# Reading a nanobody interface, edit by edit

A proline set within a strand, its ring exposed among hydrophobic neighbors, marks the site considered here. The target is a ubiquitin-like domain-containing protein from Paenibacillaceae, and the binder is a nanobody. All structures here are computed models, so every effect on binding is a prediction and not a measurement.

Target sequence: MIFLYVYEQGNPPALCLPVNPEDKWAEFKQVIGGLYKLNADEAKMTYFDEPFTPQDDRTLAELGIKHKGLLKIVG

Starting nanobody: QVQLQESGGGLVQAGGSLRLSCAASGNFSSISVMGWYRQAPGKEREFVAGINSVDTNYADSVKGRFTISRDNAKNTVYLQMNSLKPEDTAVYYCAAYSLKEKRLYWGQGTQVTVSS

Here is the predicted structure of the unmutated complex.
Amino acid sequence: MIFLYVYEQGNPPALCLPVNPEDKWAEFKQVIGGLYKLNADEAKMTYFDEPFTPQDDRTLAELGIKHKGLLKIVG
Amino acid sequence: QVQLQESGGGLVQAGGSLRLSCAASGNFSSISVMGWYRQAPGKEREFVAGINSVDTNYADSVKGRFTISRDNAKNTVYLQMNSLKPEDTAVYYCAAYSLKEKRLYWGQGTQVTVSS
């Protein structure tokens, strides 16, 4: 279990969320979609301000997400 | 549904201490993490401290001065605030996150005012 900051551009605050790095993107994207009421497959994201293009079958760890990382929803 | 009730805010002189409490009621078994956020006048709400089953996390501005803790038997989270500064003046909000429901719950907030 790690902490991940998630920020929707223009919609503060950045939320500090608990995530399991062994969870797959397919599961975690449902959290994003529910929390922000958006379609996570269509959302544009960055990780530490670099383009982030996740795949459903990859874990958060495999996608490079680490403790105190910053995931932004930019579009 | 989950309801959060903050208490413990107030007026304190700089250098002083306060302890905030956040009691969760309702279906608390779905709650994965609890935390504190604050909003100063004219500023955006910001993260202060968070706690889950294995670890804690703090904003850099409060590290070493604030301590978050949890009493699982009471479903209550505490924020011990020491060495308070005027810049800590804000409304402090408790938040709880449910992974099962994919929801974030907020309390109504408690005012903390630190005078010089």
């Amino acid at each position: 279990m790690i902490f991940l900051y998630v920020y929707e551009q223009g919609n503060p605050p950045a939320l500090c969320l608990p995530v399991n790095p062994e969870d797959k993107w397919a599961e975690f994207k449902q959290v994003i979609g529910g929390l922000y009421k958006l379609n996570a497959d269509e959302a544009k994201m960055t990780y530490f301000d670099e383009p982030f293009t996740p795949q459903d079958d990859r874990t958060l760890a495999e996608l490079g997400i680490k403790h105190k990382g910053l995931l932004k929803i930019v579009g | 549904q989950v309801q959060l009730q903050e208490s413990g805010g107030g007026l304190v002189q700089a250098g002083g201490s306060l302890r905030l409490s956040c009691a969760a009621s309702g279906n608390f078994s779905s709650i994965s993490v609890m935390g504190w956020y604050r909003q100063a006048p004219g500023k955006e709400r910001e993260f202060v401290a968070g706690i889950n089953s294995v670890d804690t996390n703090y904003a850099d501005s409060v590290k070493g001065r604030f301590t978050i803790s949890r009493d699982n038997a009471k479903n209550t989270v505490y924020l011990q605030m020491n060495s308070l500064k005027p810049e800590d003046t804000a409304v402090y909000y408790c938040a709880a996150y449910s992974l099962k429901e994919k929801r974030l719950y907020w309390g109504q907030g408690t005012q903390v005012t630190v005078s010089s």

Numbering runs sequentially along each chain, without an antibody numbering scheme. At the start, the binder's framework lies against the target's Pro12, Pro13, Leu15 and Cys16. Its CDR1 meets Pro18, the strand proline. CDR2 faces the target's Met1, Phe3, Tyr5 and Lys68, while CDR3 reaches Leu17 and the helix carrying Val31 and Leu35.

Each step edits the binder and is compared with the baseline, the best design so far.

## 1. Positions 33 and 56

With p.Val33Leu/p.Thr56Phe, predicted binding is essentially unchanged. In CDR1, leucine keeps valine's contact with the target's Pro18 and also reaches Phe3. In CDR2, phenylalanine only grazes Phe3, as threonine does. The added hydrophobic bulk seems to find little to cover, and neither edit is kept.

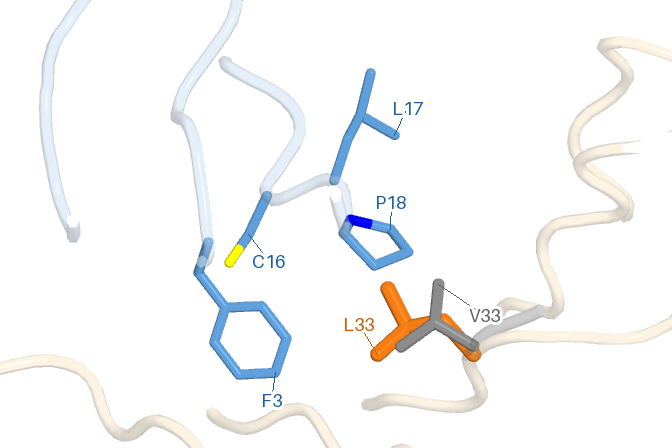
The p.Val33Leu edit near Phe3 and Pro18, with the old side chain gray, the new one orange and target residues blue. Dashes in these pictures mark polar contacts in a single prediction; some don't hold up in repeat predictions, and the text doesn't count them.

## 2. Position 99

The CDR3 edit p.Leu99Tyr is computed to be neutral. Leucine hardly reaches the target's Pro18 and Val31, whereas tyrosine rests on Val31 and hydrogen-bonds to the Pro18 backbone. These plausible contacts bring no clear benefit here, so the baseline stays.

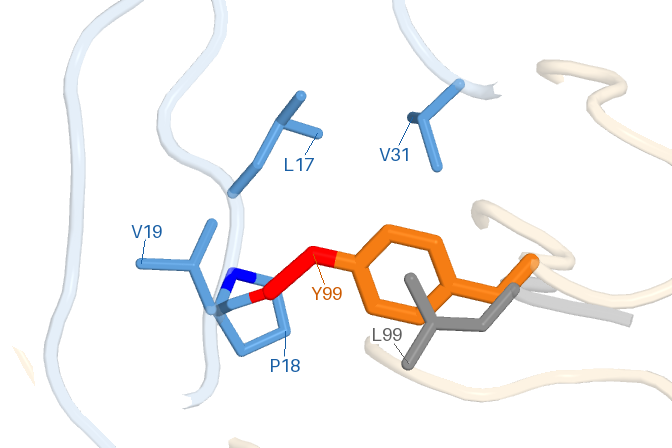
The p.Leu99Tyr edit beside the target's Leu17, Pro18 and Val31.

## 3. Position 57

In CDR2, p.Asn57Asp is level with the baseline by the score. Asparagine lies against the target's Phe3 and hydrogen-bonds to Tyr5 and Lys68. Aspartate retains the Phe3 contact and Tyr5 bond while forming a salt bridge with Lys68. Trading one polar interaction for another may yield little, and the edit is dropped.

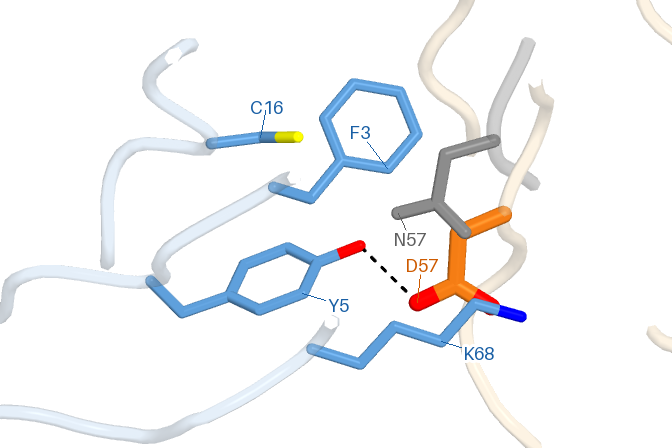
The p.Asn57Asp edit among the target's Phe3, Tyr5 and Lys68.

## 4. Position 99

Predicted binding holds steady with p.Leu99Met. The flexible methionine merely brushes the target's Val31 and loses leucine's faint contact with Pro18. Neither side chain engages this surface much, and leucine remains.

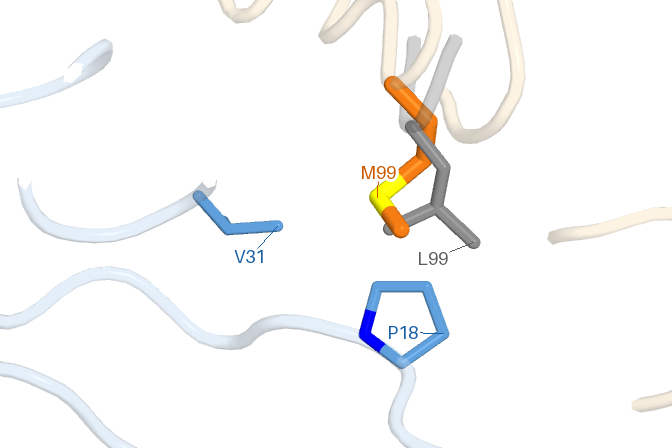
The p.Leu99Met edit near the target's Pro18 and Val31.

## 5. Positions 32 and 57

The pair p.Ser32Glu/p.Asn57Val gives a predicted loss. No reliable binding arrangement emerges, so the new contacts cannot be read. Valine cannot make asparagine's side-chain hydrogen bonds, and glutamate adds charge where CDR1's serine skims the target's Pro18. Either could be responsible, and both are discarded.

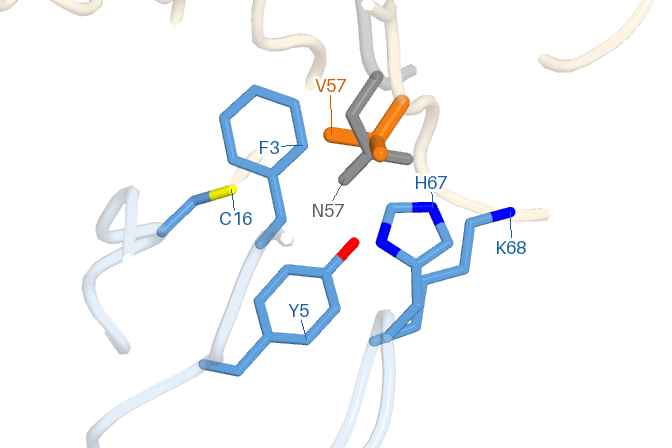
The p.Asn57Val edit with the target's Phe3, Tyr5 and Lys68.

## 6. Positions 54 and 99

Combining p.Val54Glu/p.Leu99Tyr is computed to be favorable. In CDR2, glutamate has less contact with the target's Met1 than valine does. Tyr99 replaces leucine's marginal contacts by packing against the target's Pro18 and hydrogen-bonding to its backbone. Since tyrosine alone was neutral, Glu54 appears to contribute, although its contacts do not show how. Both edits enter the baseline.

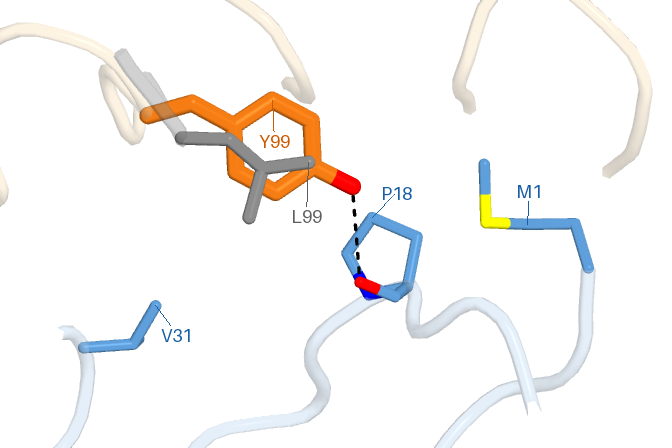
The p.Leu99Tyr edit with the target's Met1, Pro18 and Val31.

## 7. Position 57

With p.Asn57Glu, predicted binding is stronger. In this baseline, asparagine simply rests on the target's Phe3. Glutamate preserves that contact, lies along Lys68 and forms a salt bridge with it. Its extra methylene plausibly lets it cover the aromatic ring while placing a negative charge near the lysine. Glu57 is carried forward.

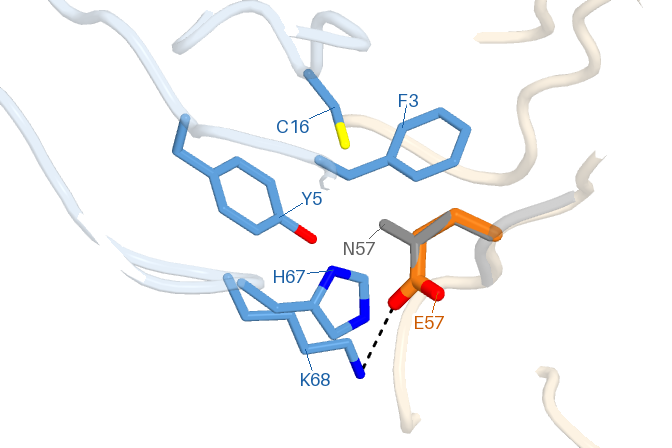
The p.Asn57Glu edit beside the target's Phe3, Tyr5 and Lys68.

## 8. Position 99

The reversion p.Tyr99Leu produces a large predicted loss. The hydrogen bond to the target's Pro18 backbone disappears, along with packing on Pro18 and Val31, leaving only a glancing touch on Val31. This single edit shows that tyrosine matters in the present background, despite its neutral showing in step 2. Tyr99 stays.

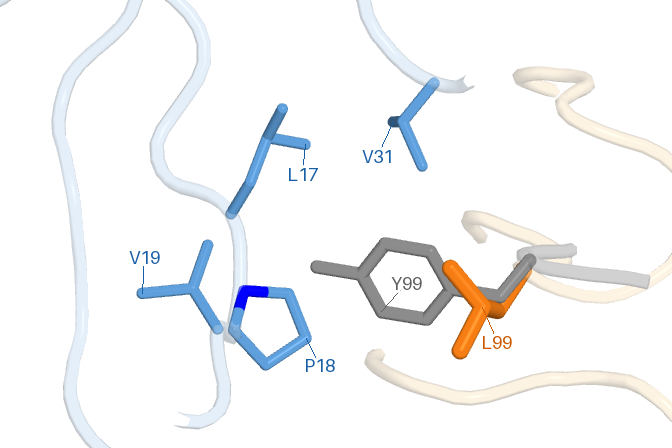
The p.Tyr99Leu edit near the target's Pro18 and Val31.

## 9. Positions 55 and 97

The design carrying p.Asp55Thr/p.Tyr97Trp is far inferior by the score. In CDR2, threonine contacts the target's Phe3 just as aspartate does. In CDR3, tryptophan keeps tyrosine's contacts with the target's Leu17, Val31 and Leu35 and extends to Pro18, while the binder's Tyr99 loses its hold on that proline. The larger ring may displace its neighbor, though the two edits are not separated. Neither is retained.

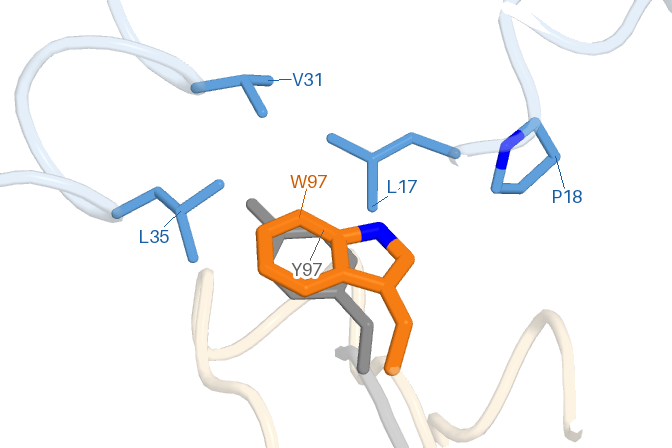
The p.Tyr97Trp edit among the target's Leu17, Pro18, Val31 and Leu35.

## 10. Position 57

Shortening the acid with p.Glu57Asp is computed to be unfavorable. Aspartate still contacts the target's Phe3 and pairs with Lys68, and it adds a hydrogen bond to Tyr5. However, the binder's framework Asp60 loses its own salt bridge to Lys68, and other CDR2 contacts shift. Glutamate may better accommodate both acids around the lysine, and it stays.

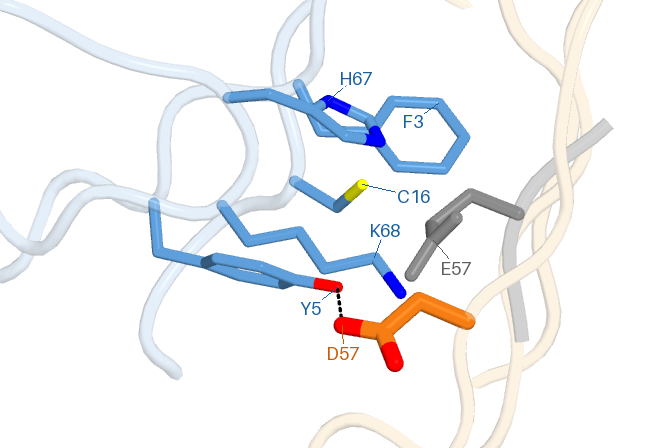
The p.Glu57Asp edit with the target's Phe3, Tyr5 and Lys68.

## 11. Positions 57 and 102

Predicted binding is much weaker with p.Glu57Asp/p.Lys102Arg. Asp57 again gains the bond to the target's Tyr5 as the binder's Asp60 loses its bridge. In CDR3, arginine keeps lysine's contact with the target's Gln30 and adds Val31, which the binder's Tyr97 no longer touches. The loss exceeds that in step 10, suggesting that arginine adds a cost, perhaps through crowding. The baseline is unchanged.

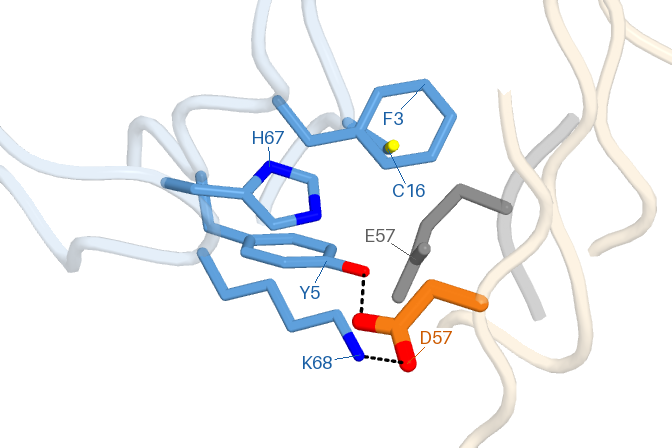
The p.Glu57Asp edit near the target's Phe3, Tyr5, His67 and Lys68.

## 12. Position 99

A predicted loss follows p.Tyr99Trp. Tryptophan touches the target's Phe28 and Val31 but gives up both the packing and the backbone hydrogen bond at Pro18. An aromatic ring alone seems insufficient: tyrosine's shape and hydroxyl probably suit this spot together. Tyrosine is retained.

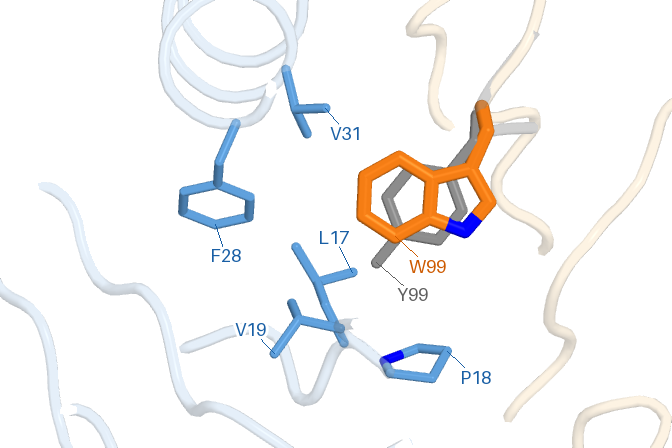
The p.Tyr99Trp edit beside the target's Pro18, Phe28 and Val31.

## 13. Positions 55 and 104

The pair p.Asp55Gly/p.Leu104Arg is superior by the score. Glycine largely gives up aspartate's contact with the target's Phe3 and may let CDR2 settle differently. In CDR3, arginine keeps leucine's contact with the target's Leu15, reaches Leu35 and Tyr36, and hydrogen-bonds to the Leu35 backbone. Its long chain and polar tip plausibly suit this helix end, but the credit cannot be divided. Both edits join the baseline.

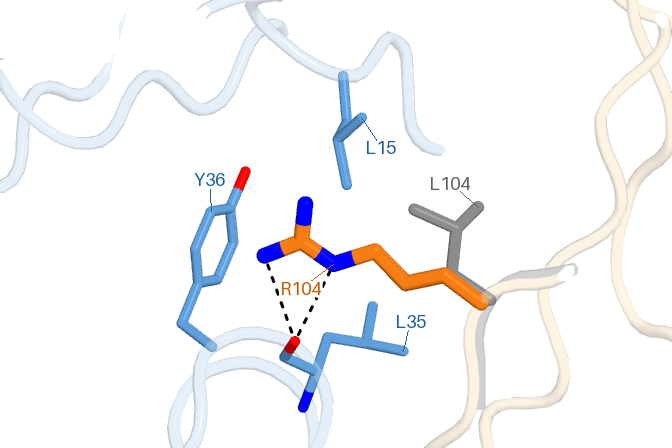
The p.Leu104Arg edit with the target's Leu15, Leu35 and Tyr36.

## 14. Positions 54 and 99

For p.Glu54Asp/p.Tyr99Asn, the predicted loss is large. The model offers no dependable placement of the binder. In the baseline, Glu54 rests on the target's Met1, while Tyr99 covers Leu17, Val31 and Leu35 and bonds to the Pro18 backbone. Removing the ring is a likely cause, given step 8, but the shorter acid may also matter. Both edits are set aside.

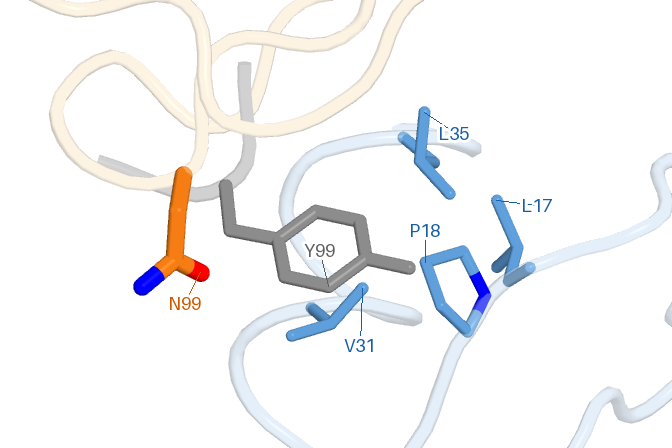
The p.Tyr99Asn edit with the target's Leu17, Pro18, Val31 and Leu35.

## 15. Position 97

The edit p.Tyr97Ile brings a predicted gain. Tyrosine now contacts the target's Leu15 and Leu17; isoleucine keeps both and adds Leu35, which the binder's Tyr99 relinquishes. A compact, branched side chain seems to fit these leucines better than a broad ring. Ile97 is carried forward.

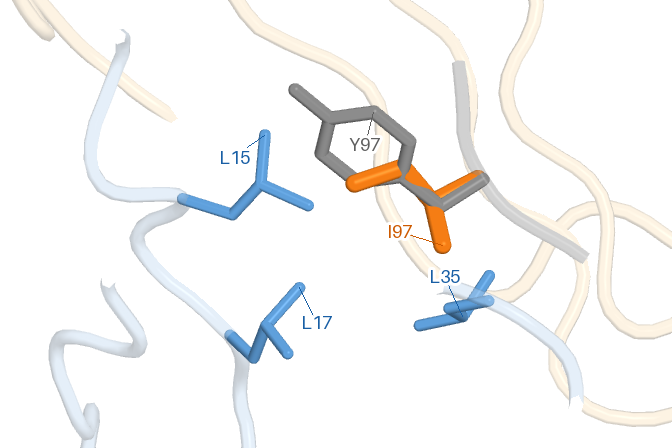
The p.Tyr97Ile edit among the target's Leu15, Leu17 and Leu35.

## 16. Positions 57 and 104

Together, p.Glu57Asp/p.Arg104Ala leave predicted binding about the same. Asp57 once more bonds to the target's Tyr5, and the binder's Asp60 loses its bridge. Alanine gives up arginine's backbone hydrogen bond and its packing on the target's Leu15 and Tyr36, only brushing Leu35. The contacts do not explain this tolerance, which cautions against calling Arg104 or Glu57 essential. The baseline stands.

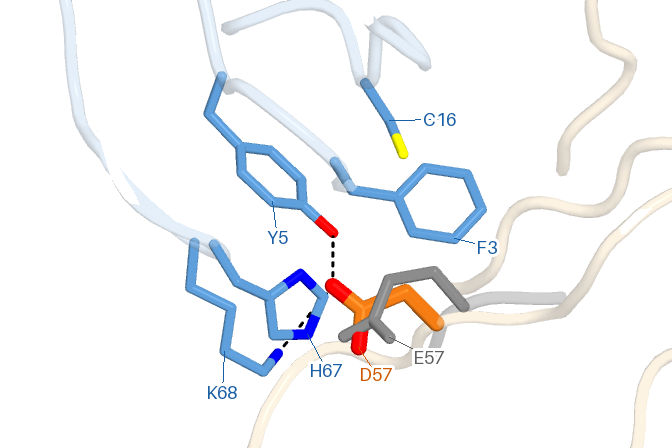
The p.Glu57Asp edit next to the target's Phe3, Tyr5 and Lys68.

## 17. Position 98

In CDR3, p.Ser98Leu is computed to make little difference. Serine scarcely meets the target's Leu35, and leucine makes no persistent target contact. With apparently nothing to bury against, the added bulk is not adopted.

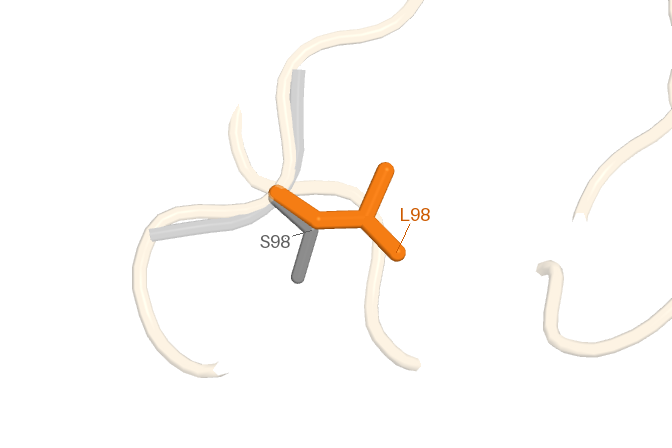
The p.Ser98Leu edit, with no target residue near enough to be drawn.

## What the target asks of a binder

The best design is the baseline from step 15, carrying p.Val54Glu/p.Asp55Gly/p.Asn57Glu/p.Tyr97Ile/p.Leu99Tyr/p.Leu104Arg. It is far superior to the start by the score, and its interface is modeled with confidence.

Final nanobody: QVQLQESGGGLVQAGGSLRLSCAASGNFSSISVMGWYRQAPGKEREFVAGINSEGTEYADSVKGRFTISRDNAKNTVYLQMNSLKPEDTAVYYCAAISYKEKRRYWGQGTQVTVSS

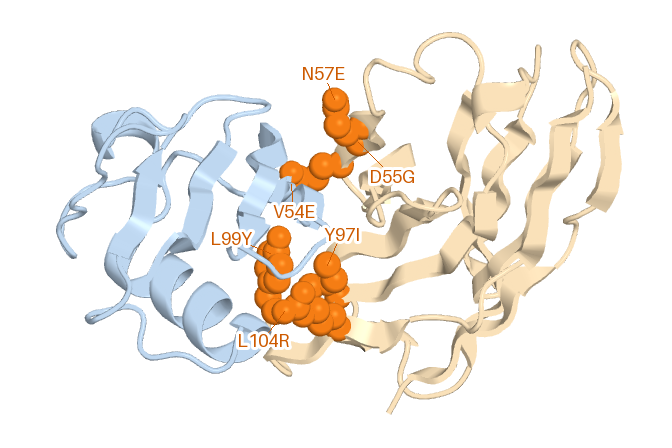
The final complex, with the target pale blue, the binder pale orange and side chains that differ from the start as orange spheres.

In CDR3, the predictions favor tyrosine at 99, packing on the target's Leu17, Pro18 and Val31 and bonding to the Pro18 backbone. Beside it, they favor a compact hydrophobic residue, Ile97, against the target's Leu15, Leu17 and Leu35. In CDR2, they lean toward glutamate at 57, sharing the target's Lys68 with the binder's Asp60. Glu54, Gly55 and Arg104 arrive in favorable pairs, so their individual value is less certain.

The binder's framework residues Tyr37, Phe47 and Trp106 supply aromatic packing across the target's Tyr5, Pro13, Leu15 and Cys16, though no step tests them.

The predictions argue against replacing Tyr99 with leucine or tryptophan once its surroundings are established. More tentatively, they disfavor asparagine at 99, tryptophan at 97, arginine at 102 and valine at 57, each seen only in a pair. Extra bulk at 33, 56 or 98 brings no predicted gain. Above all, the models favor side chains that reach the target without displacing their neighbors.